Minibinder replacements against a DUF6879 protein

The target is a DUF6879 domain-containing protein from Actinopolyspora.

Target sequence: MTECTITGRDELRRLFTRFRDSAFRLEVHRHYQGSDGAEPLHRFLTGQPPDDTWIHPWLETVRSRTEHGARFQRVRVLAEPMTSYQLYARALALRCNIPAGEDIRTLSESRAGELELPGHDFWMFDARWVTTMHFDESGNFTGAEFITASDTVSQYREWARIAWQHSTSYETSPMGT

Starting binder sequence: MTFVKKLYEANGGDDLKAMIALFDMSGDVQVRVAKKGSKEQQKKVKEIFSKLRKEMFDFFEELDKQ

A model of the two together, with the target as the first chain:
Amino acid sequence: MTECTITGRDELRRLFTRFRDSAFRLEVHRHYQGSDGAEPLHRFLTGQPPDDTWIHPWLETVRSRTEHGARFQRVRVLAEPMTSYQLYARALALRCNIPAGEDIRTLSESRAGELELPGHDFWMFDARWVTTMHFDESGNFTGAEFITASDTVSQYREWARIAWQHSTSYETSPMGT
Amino acid sequence: MTFVKKLYEANGGDDLKAMIALFDMSGDVQVRVAKKGSKEQQKKVKEIFSKLRKEMFDFFEELDKQ
Repeated sequence: MTECTITGRDELRRLFTRFRDSAFRLEVHRHYQGSDGAEPLHRFLTGQPPDDTWIHPWLETVRSRTEHGARFQRVRVLAEPMTSYQLYARALALRCNIPAGEDIRTLSESRAGELELPGHDFWMFDARWVTTMHFDESGNFTGAEFITASDTVSQYREWARIAWQHSTSYETSPMGT
Repeated sequence: MTFVKKLYEANGGDDLKAMIALFDMSGDVQVRVAKKGSKEQQKKVKEIFSKLRKEMFDFFEELDKQ
């Protein structure tokens, strides 16, 4: 198995410009610290108006790629009930990511356990290469591995297929966010 | 940038193939150094390939402008 350590968010970001047809993400953590600090989450938690300017470059990437036929898919494994971060992430996705063209589905933590999905995040690109993503207990990104070995990528393809098959679209929040 | 350009050309001028080739090479070398190398050699190999990856992305992004 051939792996390569990617240690920074900048390297991971630059990978998103290199795939051609598809990007699939599994998210399994309850909280993530953004590279932009805690301000967007804080605004959400205190009821302040959102400032989404930090995500605009990503949204432009998504719009441009989907206009040319690429697909962006995510499955988010959610705590029961959702954490405050997960509620924020849902509000952001409904306002930004989904309108830009991402297809985002959810799966409960208990169901993800029954399906034996991995306990780490990953992106799979073009169904041919994978970047794992690792986070510490505070949700800080600590690194990634780049994986191209066909047997290992085949395992990630199966996990992506299972996660997608058993996931559902976001439902309207009872809180109306 | 001579190595990154050579790798790109060896892969038919295909940035995705060149990227995969670099990552495969990095992984193979890191596995070998993990088995036979000192901690200092392991650290140096990681630094070398981190630098090469940055140079590769710089090279591809410059090509995108042309």

All structures and changes in binding described here are predicted by computation, and none has been measured.

1. Gln30→Glu, in the binder's second helix, has a positive predicted effect. The glutamine only grazes target Cys4 and Thr5, whereas the glutamate hydrogen-bonds to Thr5, including its backbone. A carboxylate is a strong hydrogen-bond acceptor, which plausibly lets a side chain of nearly the same size take hold of the target's N-terminal stretch. Elsewhere, binder Ser50 gains a hydrogen bond to target Thr7, while binder Ser26 leaves target Cys4. This mutant becomes the parent, the design on which further replacements are made.

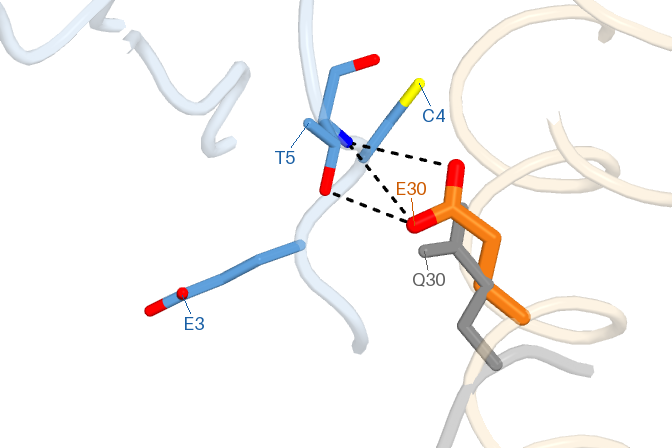
Gln30→Glu beside target Glu3, Cys4 and Thr5, with the old side chain in gray, the new one in orange and the target's residues in blue. Each close-up shows one of several predicted models, with close polar atoms joined by dashes; the description keeps to bonds found in a majority of the models.

2. For Phe57→Tyr, in the binder's third helix, the predicted effect is strongly negative. In the parent, the phenylalanine lies against Arg14, Leu15 and Arg18 of a target helix, where a leucine and the aliphatic stems of the arginines offer a ring a good resting place. The mutant cannot be placed on the target with confidence, so there are no new contacts to read. The added hydroxyl may be awkward to accommodate here, but that is only an inference. Phe57 stays.

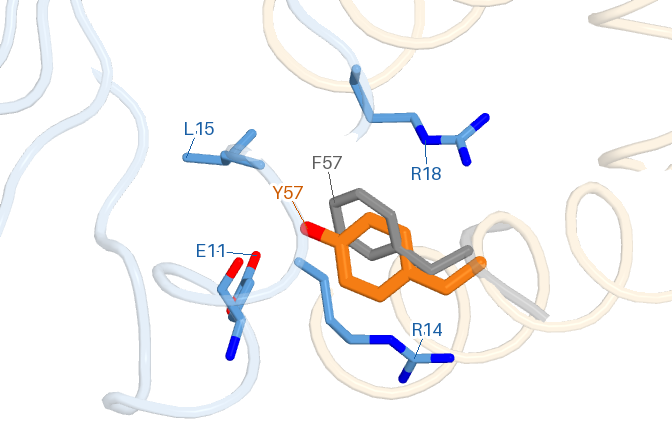
Phe57→Tyr laid onto the parent's pose, with target Glu11, Arg14, Leu15 and Arg18.

3. Leu16→Glu/Phe57→Tyr/Asp58→Tyr gives a negative predicted effect. Leu16, in the binder's second helix, rests against target Arg20 and Trp129. The glutamate hydrogen-bonds to Trp129 but brings its charge close to target Asp126, a likely repulsion. In the third helix, Asp58 has a salt bridge to target Arg14, and the tyrosine replacing it finds no lasting partner. Binder Asp15 also loses its salt bridge to target Arg20. Tyr57 now has a modelled position, against target Glu11, Arg14 and Leu15 and hydrogen-bonded to Glu11, so its hydroxyl can fit in some settings. The contacts do not explain why this mutant suffers less than Phe57→Tyr alone. The parent is kept.

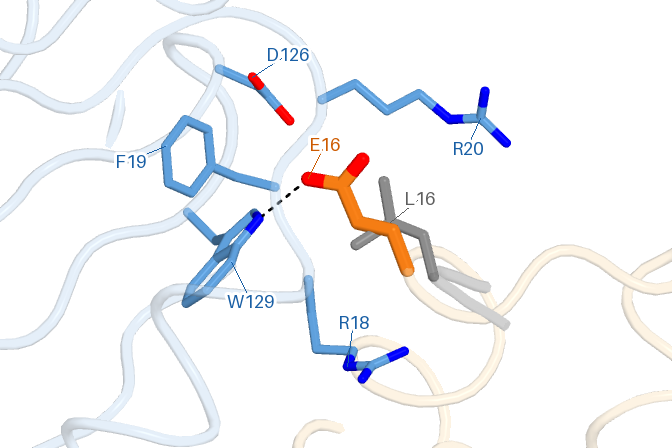
Leu16→Glu among target Arg18, Phe19, Arg20, Asp126 and Trp129.

4. With Asp28→Thr, the predicted effect is neutral. Both side chains sit in the binder's second helix and only brush target Thr2. A position this peripheral appears to care little whether it carries a charge or a small branched alcohol. The replacement is not carried forward.

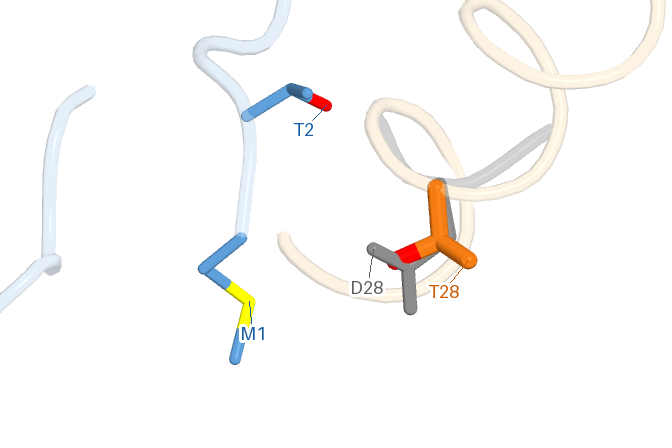
Asp28→Thr near target Met1 and Thr2.

5. The predicted effect of Asp24→Glu/Phe57→Lys/Asp58→Glu is strongly negative. No reliable arrangement of the complex emerges. In the parent, Asp24 of the second helix hydrogen-bonds to target Thr148, while Phe57 and Asp58 of the third helix engage the target helix bearing Arg14. Both acidic replacements keep their charge and merely lengthen the side chain. The lysine is the likelier culprit, since it removes a ring and puts a positive charge near target Arg14 and Arg18, but this mutant cannot separate the causes. None of the replacements is kept.

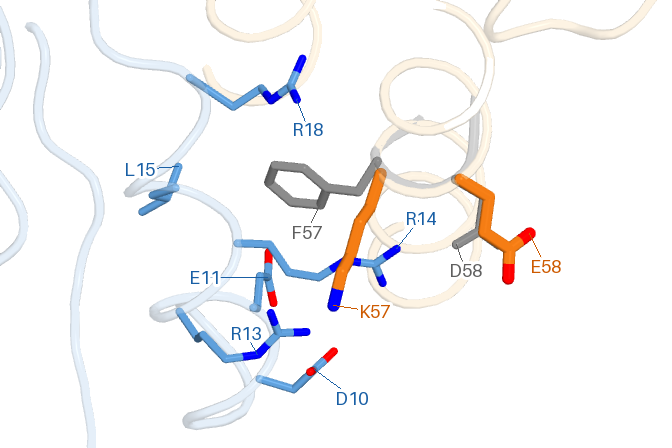
Phe57→Lys and Asp58→Glu laid onto the parent's pose, with target residues including Glu11, Arg14, Leu15 and Arg18.

6. Asp15→Tyr has a large negative predicted effect. The aspartate, at the start of the binder's second helix, forms salt bridges with target Arg18 and Arg20, and without it the binder's position becomes uncertain. Tyrosine is both bulky and uncharged, so the result suggests that this spot beside the arginines needs an acid, lacks room for a ring, or both. The parent is unchanged.

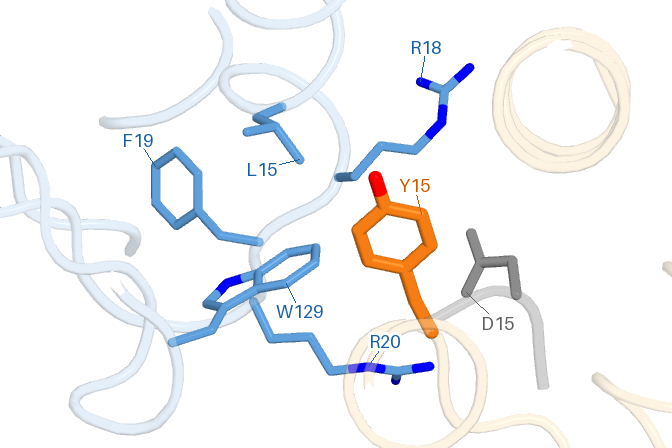
Asp15→Tyr with target Leu15, Arg18, Phe19, Arg20 and Trp129.

7. Met19→Gln/Asp24→His/Asp28→Thr/Glu30→Asn, all in the binder's second helix, is strongly negative in its predicted effect. The mutant yields no trustworthy complex. The parent's Met19 nestles among target Leu15, Arg18, Trp129 and Phe146, a largely nonpolar patch that would probably suit an amide poorly. The mutant also replaces Asp24, which hydrogen-bonds to target Thr148, and Glu30, which does so to target Thr5. Asp28→Thr makes little difference alone, so suspicion falls on the other three, in unknown shares. The mutant is dropped.

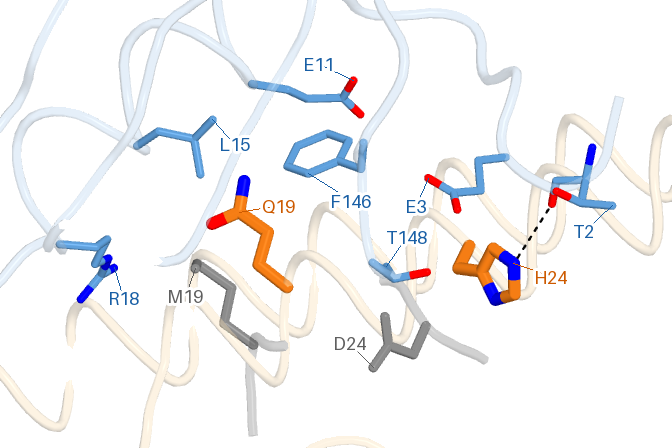
Met19→Gln and Asp24→His with target residues including Leu15, Arg18, Phe146 and Thr148.

8. For Leu16→Met/Arg53→Glu/Lys54→Asn, the predicted effect is again strongly negative. The binder adopts a different pose. In the parent, Arg53 of the third helix forms a salt bridge with target Glu11, lies against Cys4 and hydrogen-bonds to the Thr5 backbone. Glu53 pairs with target Arg20 instead. Met16 sits among target Ile6, Glu11, Leu15 and Phe146, away from the leucine's place by Arg20 and Trp129. Asn54 hydrogen-bonds to target Arg128, whereas the lysine only skims Arg14. Reversing the charge that faces Glu11 could well drive this rearrangement, though it is not tested alone. The parent stands.

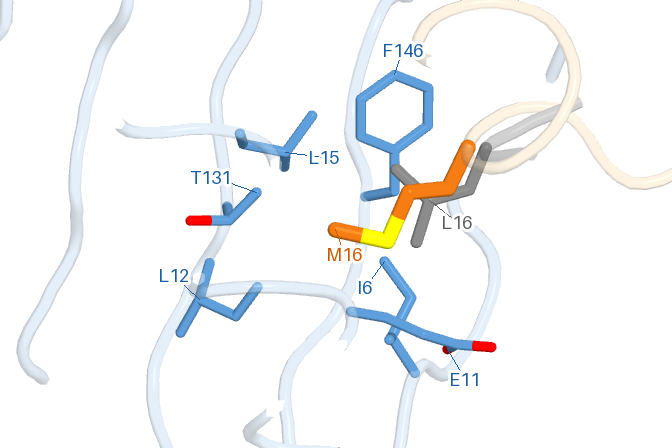
Leu16→Met, with the old binder laid onto the new pose, among target residues including Ile6, Glu11, Leu15 and Phe146.

9. Phe23→Tyr produces a positive predicted effect. This ring, midway along the binder's second helix, is surrounded by target Cys4, Glu11, Leu15 and Phe146. Tyrosine keeps those neighbors and adds a hydrogen bond to Glu11. The likely benefit is that the ring still covers the nonpolar surface while its hydroxyl finds an acceptor at the edge. Binder Ser26 also regains contact with target Cys4, and binder Arg53 no longer lies as closely against Glu11. This mutant is the new parent.

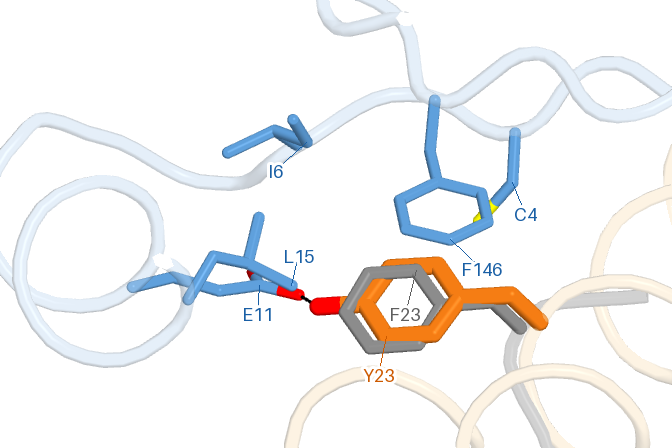
Phe23→Tyr with target Cys4, Ile6, Glu11, Leu15 and Phe146.

10. The predicted effect of Ile20→Thr is negative and large. The isoleucine, in the binder's second helix, leans on target Thr148. The smaller, more polar threonine loses that contact and makes only a glancing one with target Trp129, and binder Ser26 slips off target Cys4. In this parent, the threonine seems to give up nonpolar contact without gaining a polar partner, although the visible changes are modest for so large a drop. Ile20 is retained.

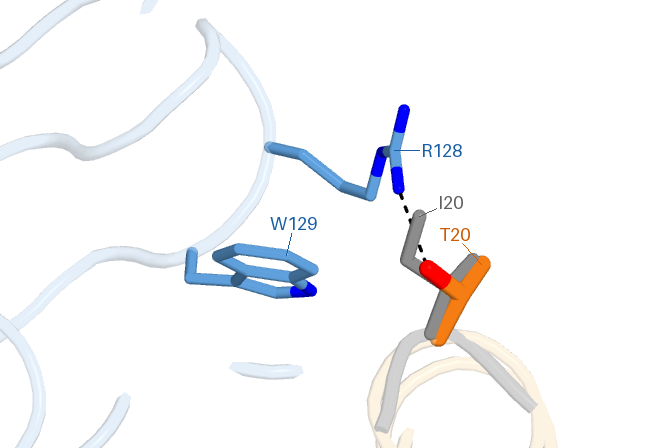
Ile20→Thr, with the old binder laid onto the new pose, near target Arg128 and Trp129.

11. With Asp15→Glu/Leu16→Asn/Ile20→Thr/Asp24→Ser, all along the binder's second helix, the predicted effect is positive. Glu15 keeps the salt bridge to target Arg18 but not the one to Arg20. Asn16 likewise leaves Arg20 while staying against target Trp129, and Ser24 preserves the aspartate's hydrogen bond to target Thr148. Thr20 now holds the isoleucine's contact with Thr148 and also hydrogen-bonds to Trp129, so its value apparently depends on the residues around it. Binder Glu30 and Arg53 settle against target Cys4, and binder Lys46 against target Thr5, while binder Met19 and Tyr23 lose some nonpolar contact. No single replacement can take the credit, and all four pass into the next parent.

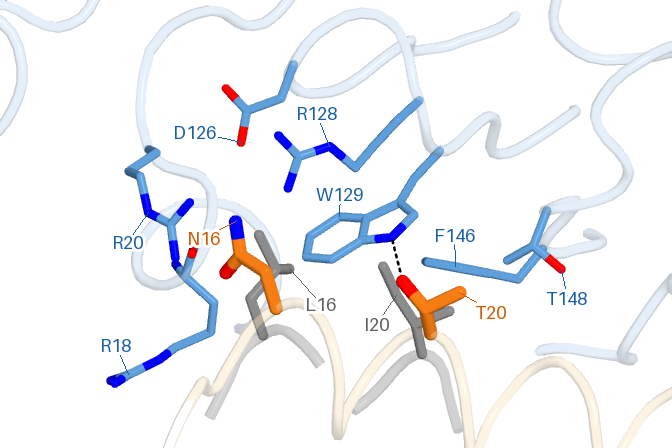
Leu16→Asn and Ile20→Thr with target residues including Arg20, Arg128, Trp129 and Thr148.

12. Asn16→Tyr/Tyr23→Phe/Ser26→Met, also in the second helix, has a positive predicted effect. The pose shifts. Where Asn16 meets only target Trp129, Tyr16 spreads across Phe19, Arg20, Asp126 and Trp129 and hydrogen-bonds to Asp126, a good match for a ring tipped with a donor. Residue 23 leaves target Cys4 and Glu11, giving up its hydroxyl's hydrogen bond. As phenylalanine it lies among target Leu15, Trp129, Phe146 and Thr148, with a backbone hydrogen bond to Thr148. Met26 just grazes Thr148, in place of the serine's contact with Cys4. Binder Thr20 and Ser24 lose their hydrogen bonds, but binder Gly27 bonds to Thr148 through its backbone and binder Val31 reaches target Ala149. The gain belongs to the set as a whole, which is carried forward.

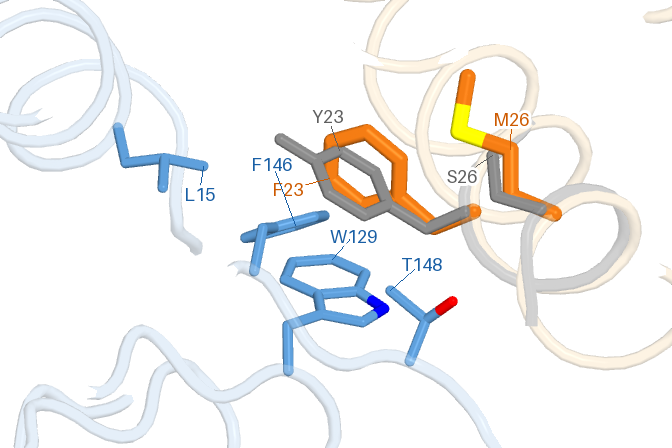
Tyr23→Phe and Ser26→Met, with the old binder laid onto the new pose, beside target Leu15, Trp129, Phe146 and Thr148.

13. For Phe23→Met, the predicted effect is negative. Methionine still reaches target Trp129 and Phe146, but loses Leu15 and Thr148, including the backbone hydrogen bond. Binder Thr20 also comes away from Trp129. A slim, flexible chain probably fills this hollow less well than a flat ring, so being hydrophobic is not enough. The parent keeps Phe23.

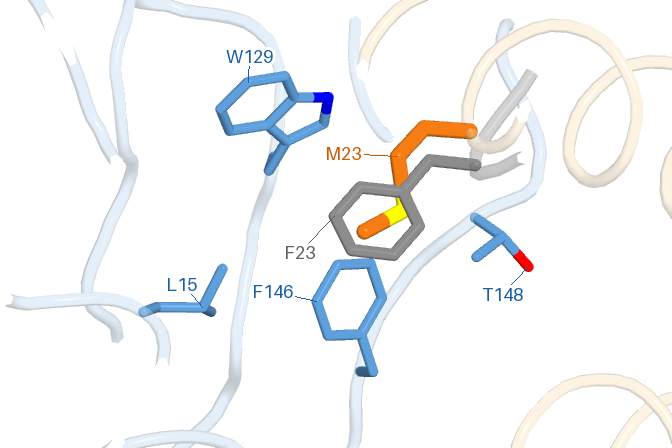
Phe23→Met with target Leu15, Trp129, Phe146 and Thr148.

14. Tyr16→Gln also gives a negative predicted effect. The glutamine stays against target Arg20 and hydrogen-bonds to the backbone of target Arg18, but it gives up Phe19, Trp129 and the hydrogen bond to Asp126. Binder Thr20 trades its contact with Trp129 for a hydrogen bond to target Arg128. The new polar contacts do not appear to make up for the ring's broad coverage. This single replacement supports a contribution from Tyr16 itself, and the tyrosine stays.

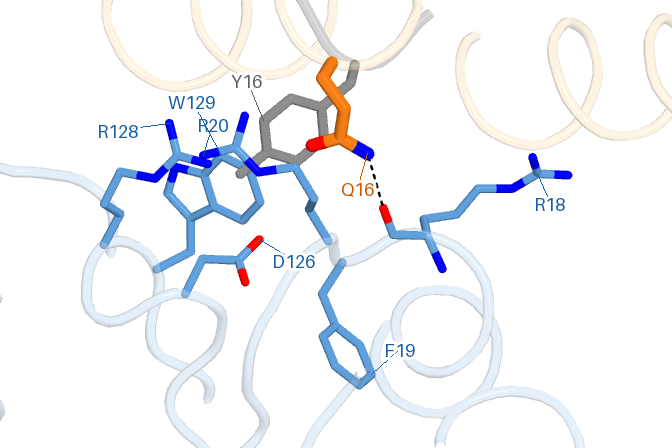
Tyr16→Gln with target residues including Arg18, Phe19, Arg20, Asp126 and Trp129.

15. Glu61→Asp, late in the binder's third helix, leaves the predicted binding essentially unchanged. The glutamate forms a salt bridge with target Arg14, and the shorter aspartate pairs with both Arg14 and Arg18. The backbone of binder Phe57 also gains a hydrogen bond to Arg14. These additions bring no clear benefit, perhaps because exposed, flexible arginines can adapt to either acid. The parent keeps Glu61.

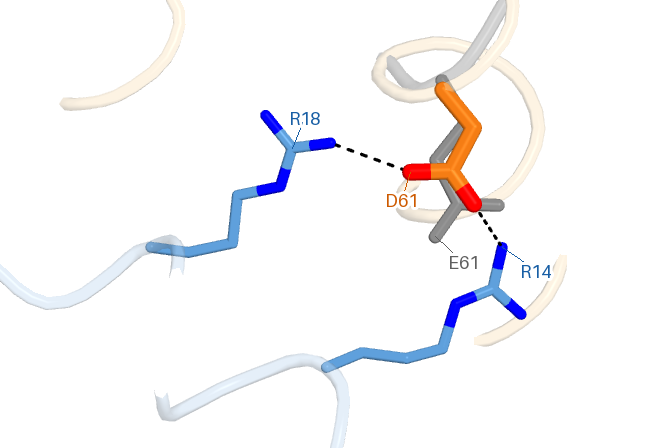
Glu61→Asp with target Arg14 and Arg18.

16. The predicted effect of Phe23→Leu/Lys54→Ser/Glu61→Tyr is negative. Leucine retains the contacts with target Trp129, Phe146 and Thr148, backbone hydrogen bond included, but no longer reaches Leu15. In the third helix, Ser54 is as marginal to the interface as the lysine. Tyr61 forfeits the salt bridge to target Arg14 and only brushes Arg18, and neighboring binder Phe60 loses its contact with that arginine. The smaller side chain at 23 and the missing acid at 61 are both plausible causes. The mutant is set aside.

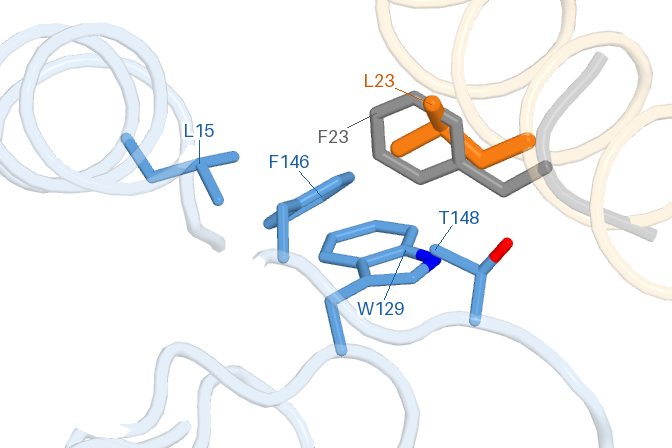
Phe23→Leu with target Leu15, Trp129, Phe146 and Thr148.

17. Phe23→Lys is strongly negative in its predicted effect. No dependable placement of the binder is found. The replacement removes the ring from among target Leu15, Trp129, Phe146 and Thr148 and offers that mostly nonpolar hollow a charged amine. The cost of burying a charge would explain why lysine fares worse than methionine. The parent is unchanged.

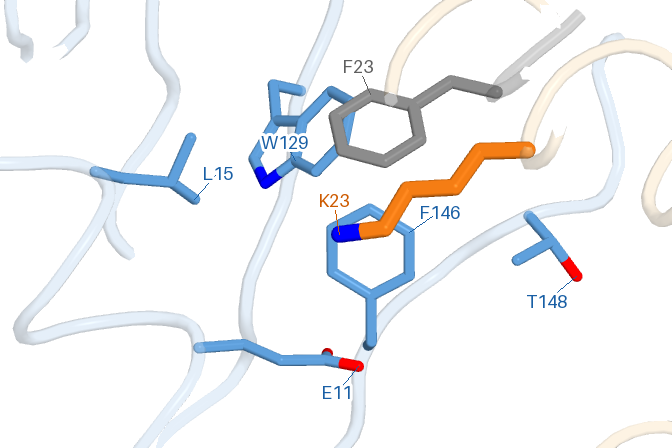
Phe23→Lys with target Glu11, Leu15, Trp129, Phe146 and Thr148.

18. With Asp14→Asn/Thr20→Pro/Val31→Ile/Glu61→Asp, the predicted effect is strongly negative. The pose shifts. Binder Asp14, in the loop before the second helix, has only slight contact with target Arg20, and the asparagine has none that persists. Pro20 lies against target Trp129 as the threonine does, but binder Tyr16 and Phe23 both lose that tryptophan, and Tyr16 loses its hydrogen bond to target Asp126. Ile31 skims the target's N-terminus instead of resting on Ala149. Asp61 pairs with target Arg14 and Arg18, as it does in the neutral single mutant. Proline lacks the backbone NH that a helix uses, so distortion between the two rings is a reasonable, though unisolated, explanation. The parent is kept.

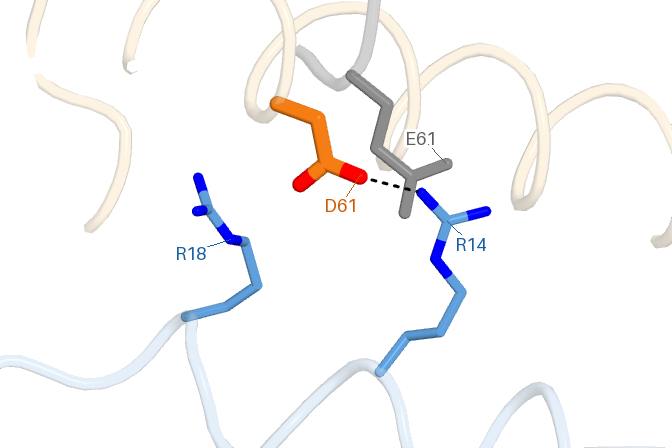
Glu61→Asp with target Arg14 and Arg18.

The best design overall is mutant 12, whose predicted binding is far better than that of the starting binder and whose interface is modelled with confidence. It differs from the start by Asp15→Glu/Leu16→Tyr/Ile20→Thr/Asp24→Ser/Ser26→Met/Gln30→Glu, with position 23 back at phenylalanine.

Final binder sequence: MTFVKKLYEANGGDEYKAMTALFSMMGDVEVRVAKKGSKEQQKKVKEIFSKLRKEMFDFFEELDKQ

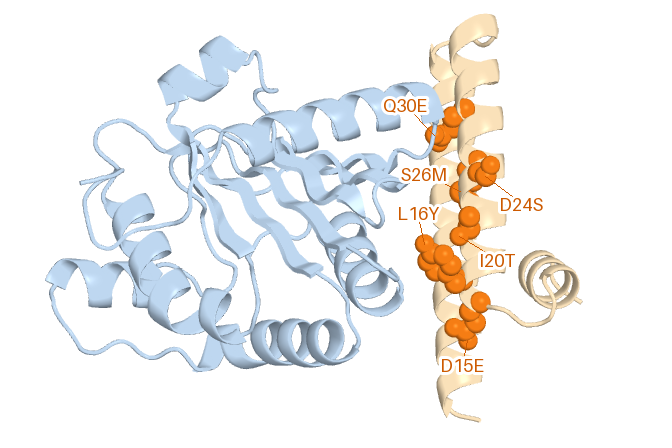
The whole final complex, with the target in pale blue, the binder in pale orange and the side chains that differ from the start as orange spheres.

For this target, the predictions favor aromatic and nonpolar side chains on the binder's second helix, gathered around target Trp129. Binder position 16 does well with tyrosine, which covers Phe19, Arg20 and Trp129 and hydrogen-bonds to Asp126. Position 23 needs a ring: phenylalanine fills the hollow by target Leu15 and Phe146 in the final pose, and tyrosine helps in the earlier pose, where it reaches Glu11. Binder Met19 lies against target Arg18 and Trp129, while binder Gly27 and Val31 meet the target loop at Thr148 and Ala149. Threonine at binder position 20 is favored only together with changes around it.

Along the target's arginine-rich helix, the predictions favor phenylalanine at binder position 57, flanked by acids. Binder Glu15 and Asp64 pair with target Arg18, and binder Asp58 and Glu61 with target Arg14, with aspartate serving about equally well at 61. Binder Phe60 also rests on Arg18. The positive charges belong opposite the target's acids, with binder Arg53 facing Glu11 and binder Lys46 facing Glu145.

The clearest predicted penalties come from single replacements: lysine or methionine at binder position 23, glutamine in place of Tyr16, and tyrosine at 15 or 57. On the weaker evidence of combined mutants, the predictions also argue against an acid at 16 or 53, a polar residue at 19, proline at 20, lysine at 57 and removal of the acids at 58 and 61.